Student: The target is a YD repeat-containing protein from Flavobacterium, possibly just one domain: MKKKLLLLLLTSFVIACSSDSASDDSSNSSSSNRIKKIEEIQNGLVIKTSEYEYNSSGNVSKVTVKDQAKFYETTFNYDSTNKMISWNLKEYYTSSPSDVIEQLNSLEYTNGLITNICIDRKEKESGYVTNSIDRISQTYSNFGLTSIKHYIPITGDDDAVCSDVSDVGNEEFFQYSNGNLIRYEAPGTGFSDEYYKIEHDEGNHYLSGVKPDAFRYCYGSQVSVNNLKKINIYDSYTDKLTATVQFENTYDKNKNIIKAVEKYYYADTTTPSTTTTMNYYYY

The starting design is an 89-residue minibinder: MRRVEIDIRFNIKPGKAKAVYFYFGGRYFKLRVIVDEDGNVTAKLELFDPRGDVIDTYEAELSDIDGEVDVVVEIDFEGDEITVTIYEA

How does it sit?

Tutor: Its first strand pairs with the target's Ile154 to Gly156 loop through the backbone of binder Arg9. Its second and third strands lie against target residues including Arg121, Glu123, Glu125, His150 and Phe191. None of these binders has been made or assayed, so all structures and outcomes are computed.

Student: How would you categorise Ala19Gln with Tyr21Arg, both in the second strand?

Tutor: Affinity-enhancing, by prediction. Gln19 keeps alanine's packing on target Thr130 and adds hydrogen bonds to it and Glu123. Arg21 turns tyrosine's hydrogen bond with Glu123 into a salt bridge, though it lies near the target's like-charged Arg121. Better polar pairing probably helps, but neither swap can take sole credit. This variant becomes the current lead.

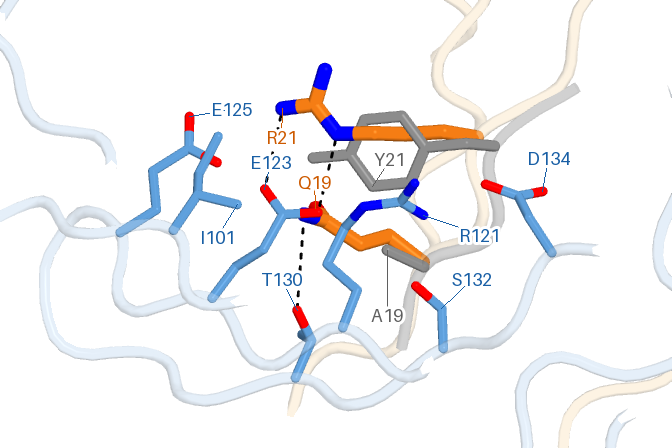
Ala19Gln and Tyr21Arg, old side chains gray and new ones orange, with target Arg121, Glu123 and Thr130 in blue. Here and below, any dashes link polar atoms that lie close in one sampled model; the text counts only contacts that most of the models share.

Student: Does binding go down with Pro50Phe, in a loop?

Tutor: No, it is predicted to stay level. Proline rests on target Leu8, while phenylalanine reaches Lys3 and Leu7 instead, apparently an even trade. Proline stays.

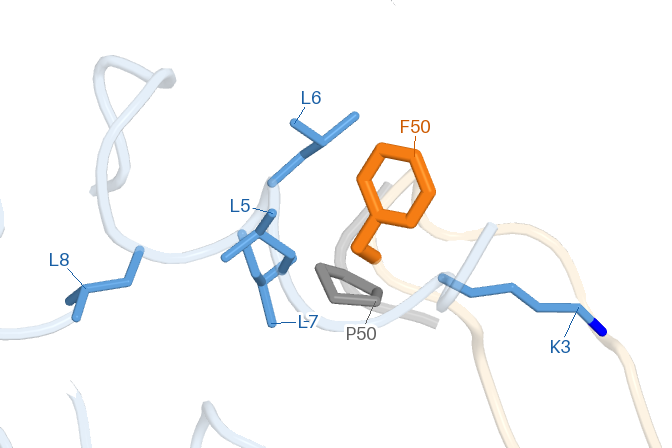
Pro50Phe beside target Lys3, Leu7 and Leu8.

Student: Up, down or flat for Phe77Trp, in the sixth strand?

Tutor: Flat, in the prediction. Phenylalanine can pack on target Phe191, whereas tryptophan finds no lasting partner. Binder Arg27 gains a salt bridge with target Asp193, perhaps compensating. The current lead stands.

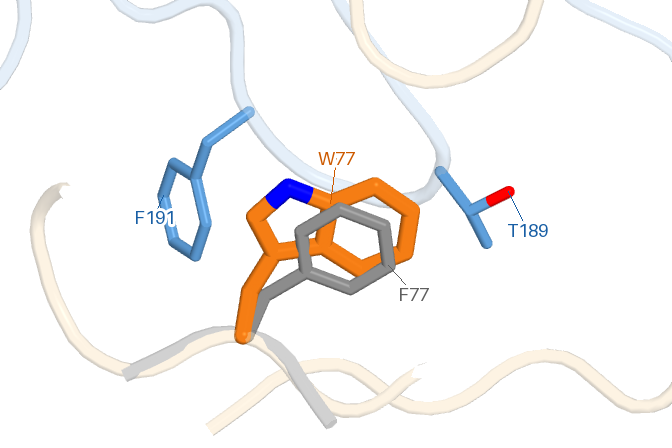
Phe77Trp near target Thr189 and Phe191.

Student: Which category fits Tyr23Arg, in the second strand?

Tutor: Affinity-neutral, as modelled. Tyrosine lies against target His150, Asn170 and Glu172. Arginine keeps only His150 and forms no salt bridge with Glu172. The ring seems dispensable, but replacing it earns nothing, so it remains.

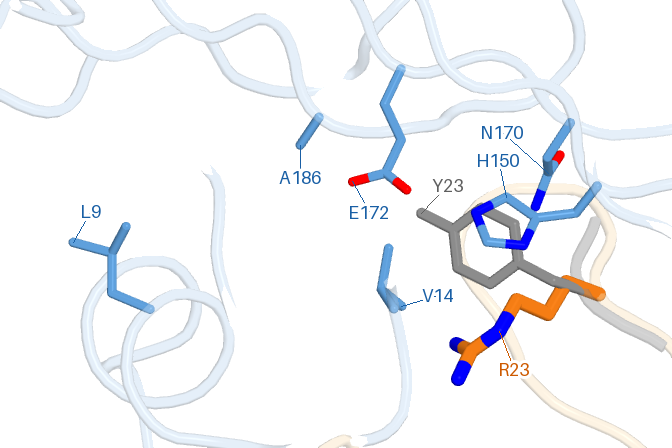
Tyr23Arg with target His150, Asn170 and Glu172.

Student: Does Val20Thr, on the same strand, lower binding?

Tutor: No, computed binding holds steady. Valine sits on target Pro153, while the similarly shaped but more polar threonine only grazes it, Ser132 and Ile133. That loosening appears tolerable. Valine is retained.

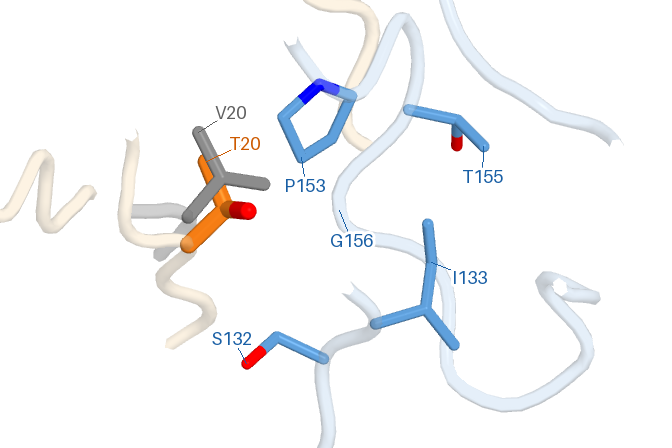
Val20Thr near target Ser132, Ile133 and Pro153.

Student: Which way does Gln19Asp move things?

Tutor: Predicted binding is flat. Aspartate keeps the contacts with target Thr130 but loses the hydrogen bond to Glu123, now a like-charged neighbour. Binder Lys30 regains a salt bridge with Glu123, which may offset that. Glutamine stays.

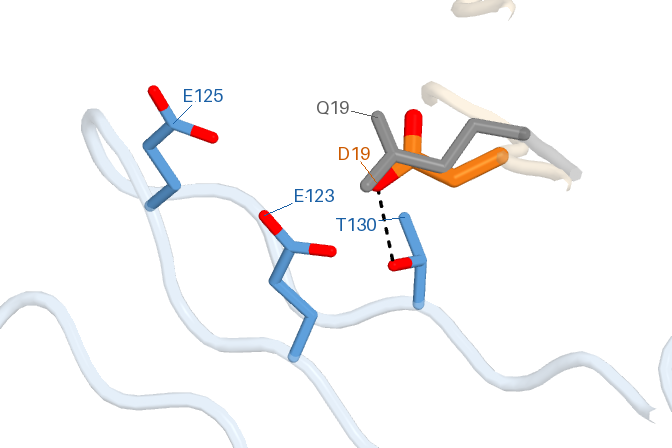
Gln19Asp with target Glu123, Glu125 and Thr130.

Student: How do you classify Glu46Tyr, in the fourth strand?

Tutor: Affinity-enhancing, according to the prediction. Neither side chain touches the target steadily, so direct contacts don't explain it. Elsewhere, binder Arg2 gains a hydrogen bond to the backbone of target Val168, binder Tyr23 gains one with Asn170, and binder Lys18 switches from Asp158 to Asp157. The effect may be indirect. Tyr46 joins the current lead.

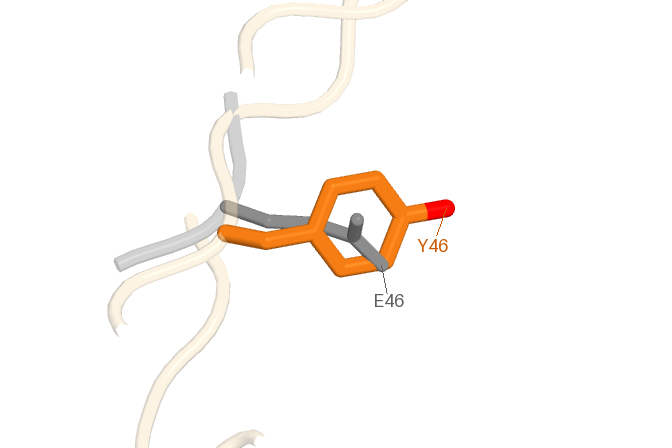
Glu46Tyr, with no target residue close enough to draw.

Student: Is binding reduced by Ala17Pro, in the second strand?

Tutor: No, it is expected to stay about the same. Both small, nonpolar residues lean on target Tyr128, which may be all this spot needs, although the newly gained hydrogen bonds of binder Arg2 and Tyr23 disappear. Alanine remains.

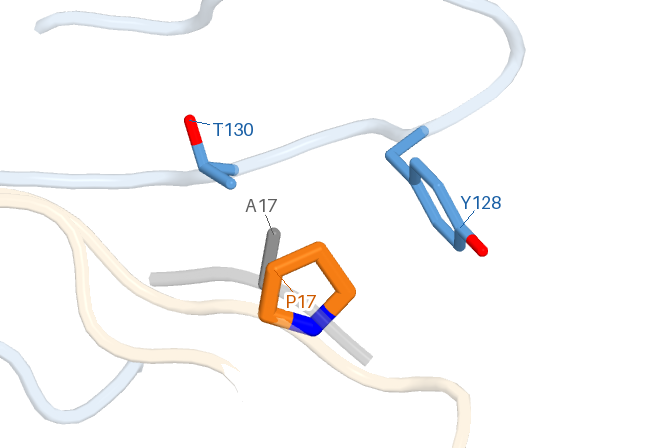
Ala17Pro beside target Tyr128 and Thr130.

Student: Up, down or flat for Phe10Ala, in the first strand, with Tyr23Trp?

Tutor: Down, by prediction. Phenylalanine covers target Gly156, whereas alanine merely brushes Thr155. Tryptophan contacts target His150 and Asn170 but loses tyrosine's Glu172 packing and backbone hydrogen bond. The binder also shifts position. Either swap could be responsible, and neither is kept.

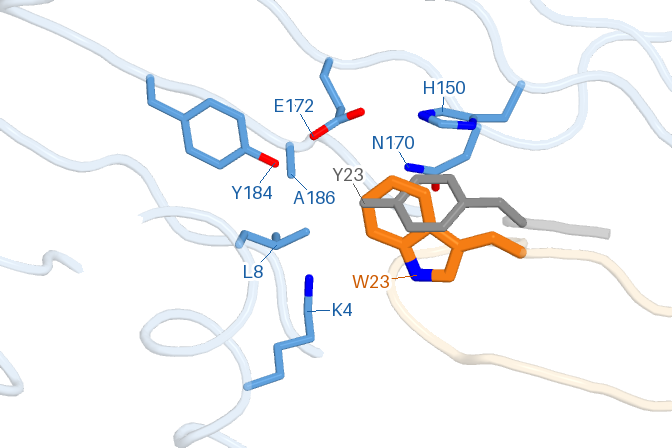
Tyr23Trp with target His150, Asn170 and Glu172.

Student: And the category for Phe10Asn alone?

Tutor: Affinity-reducing, as computed. Asparagine makes no stable target contact. Binder Arg9 loses its backbone hydrogen bonds to target Ile154 and Thr155, and binder Ile8 leaves Thr155. Glycine leaves room for a ring to lie close, so Phe10 on target Gly156 plausibly steadies the strand pairing, which also fits the alanine variant. Phenylalanine stays.

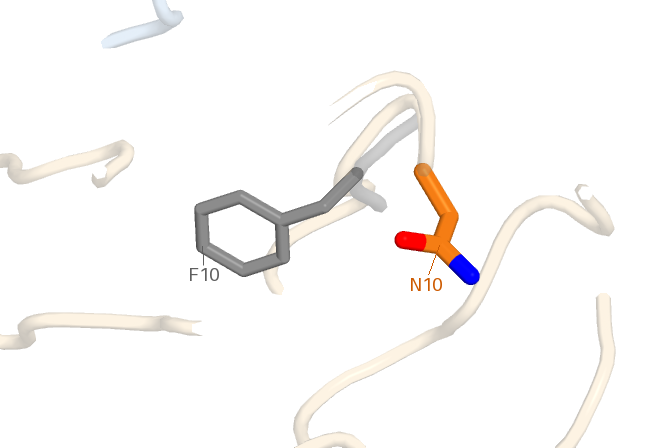
Phe10Asn, with the old binder laid onto the new pose and no target residue near enough to draw.

Student: Does binding fall with Ile6Tyr, also in the first strand?

Tutor: Yes, it is predicted to fall. Tyrosine keeps isoleucine's packing on target Ile152, reaches Pro153 and hydrogen-bonds to its backbone. However, binder Arg2 loses its bonds to target Val168 and Gly188, and binder Gln19 its bond to Thr130. The larger ring may gain locally while unsettling the wider fit. Isoleucine is kept.

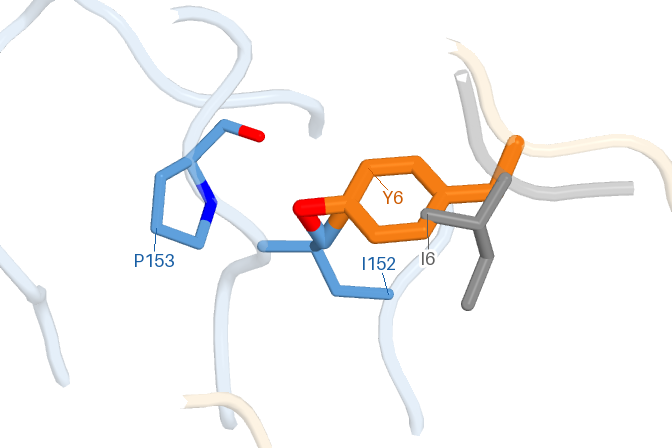
Ile6Tyr against target Ile152 and Pro153.

Student: Which direction for Ile8Ala in the first strand plus Tyr28Trp in the third?

Tutor: Down, as modelled. Isoleucine rests on target Thr155, while alanine only skims Pro153 and Ile154. Position 28 trades a faint touch on target Arg121 for one on Asp134. Lost first-strand packing is a plausible cause, but the swaps aren't separated. Both are dropped.

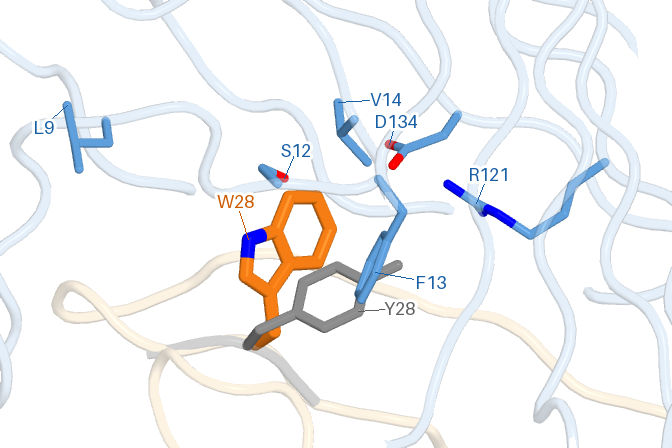
Tyr28Trp near target Arg121 and Asp134.

Student: How would you class Gln19Trp with Arg21Ile?

Tutor: Strongly affinity-reducing, by prediction. Tryptophan still lies on target Thr130 but loses glutamine's hydrogen bonds. Isoleucine contacts target Arg121 and gains a backbone hydrogen bond with Ser132, but cannot form the Glu123 salt bridge. Together they remove polar partners from that acid, a likely reason for the large loss. The current lead is unchanged.

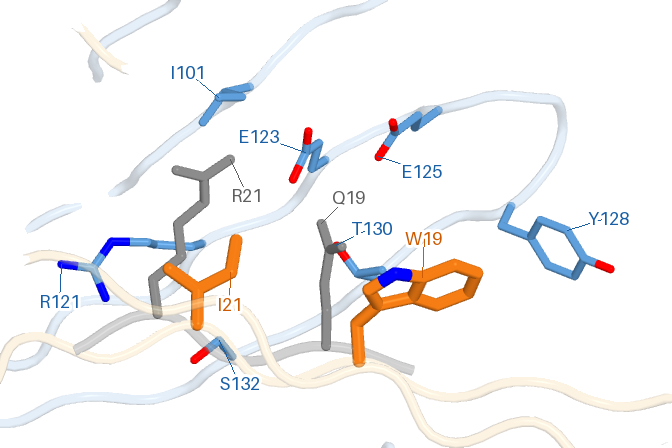
Gln19Trp and Arg21Ile with target Arg121, Glu123, Thr130 and Ser132.

Student: Does Gly25His, in the loop after the second strand, weaken binding?

Tutor: No, modelled binding stays level. Histidine preserves the backbone hydrogen bond with target Asn170 and adds packing there and on Gly188. Binder Arg2 loses its bond to Gly188, perhaps cancelling the gain. Glycine remains.

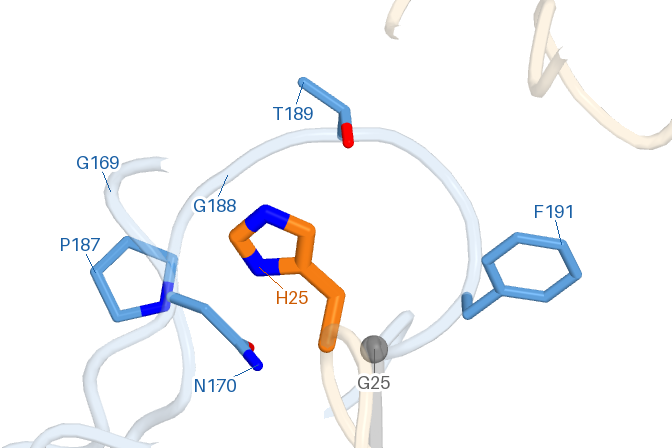
Gly25His beside target Asn170 and Gly188.

Student: Up, down or flat for Val20Trp with third-strand Arg27Leu?

Tutor: Down, in the prediction. Tryptophan extends from target Pro153 to Gly156 and hydrogen-bonds to the Thr155 backbone. Leucine keeps arginine's packing on target Phe191 but loses Leu6 and the Ser192 hydrogen bond. Crowding at 20 or lost reach at 27 could explain it. Neither is adopted.

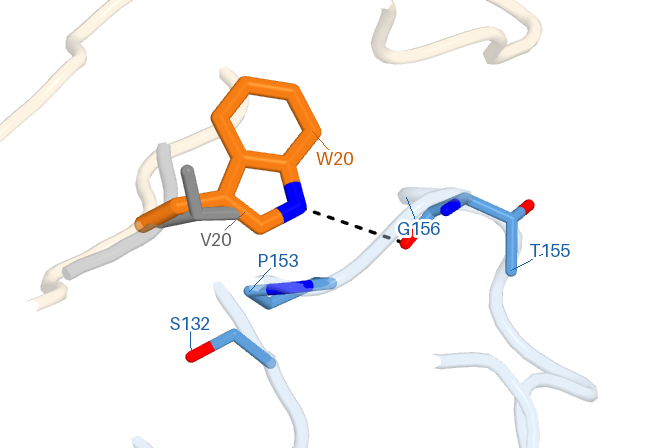
Val20Trp with target Pro153, Thr155 and Gly156.

Student: What category for Lys18Asn, in the second strand, with Tyr28Gly?

Tutor: Affinity-reducing, by a large predicted margin. Lysine's salt bridge with target Asp157 gives way to glancing contacts with Thr130, Thr155 and Gly156. Glycine loses tyrosine's light touch on target Arg121 and may destabilise its own strand. The binder shifts, and the blame can't be divided. Both swaps are discarded.

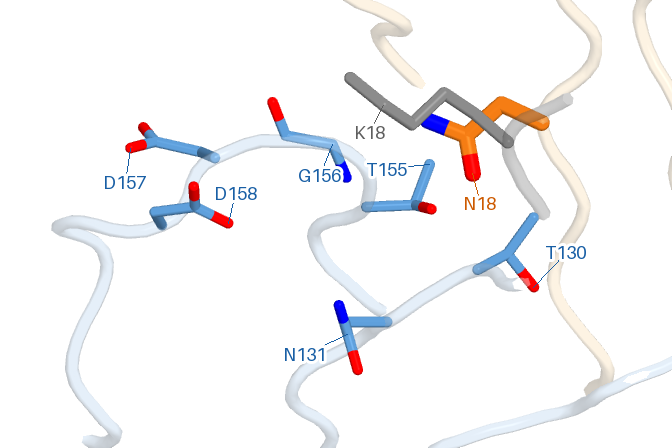
Lys18Asn near target Thr155, Gly156 and Asp157.

Student: Which design is best overall?

Tutor: The one carrying Ala19Gln, Tyr21Arg and Glu46Tyr. It is predicted to bind far better than the start, with a confidently modelled interface: MRRVEIDIRFNIKPGKAKQVRFYFGGRYFKLRVIVDEDGNVTAKLYLFDPRGDVIDTYEAELSDIDGEVDVVVEIDFEGDEITVTIYEA

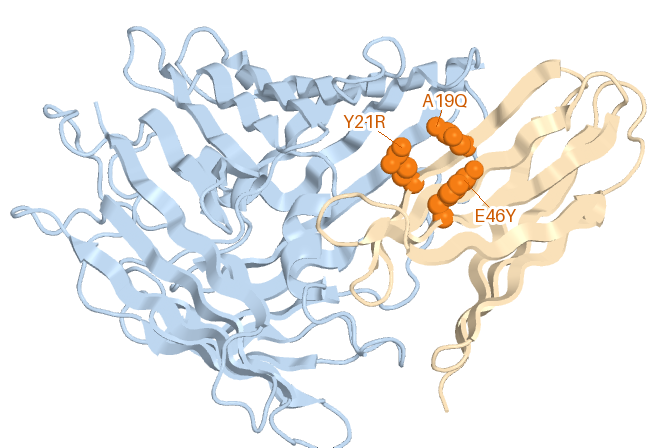
The final complex, target pale blue and binder pale orange, with side chains that differ from the start as orange spheres.

Student: So what does this target want from a binder?

Tutor: The predictions favor a well-seated first strand against the target's Ile152 to Gly156 stretch: compact, hydrophobic Ile6 and Ile8, backbone pairing at Arg9, and a ring at position 10. Opposite target Glu123 and Thr130, they favor polar partners, Gln19 with Arg21. They also favor Tyr46, for reasons the contacts leave unclear.

Keeping binder Lys18 for target Asp157, Arg27 for Phe191 and Ser192, and Tyr28 looks prudent, though that evidence comes only from paired swaps. Binder positions 17, 20, 23, 25, 50 and 77 each tolerate a single swap without benefit.

The predictions argue against a small side chain at 10, tyrosine at 6, and making 19 and 21 both hydrophobic. Extra bulk can add local contacts while costing others across the interface.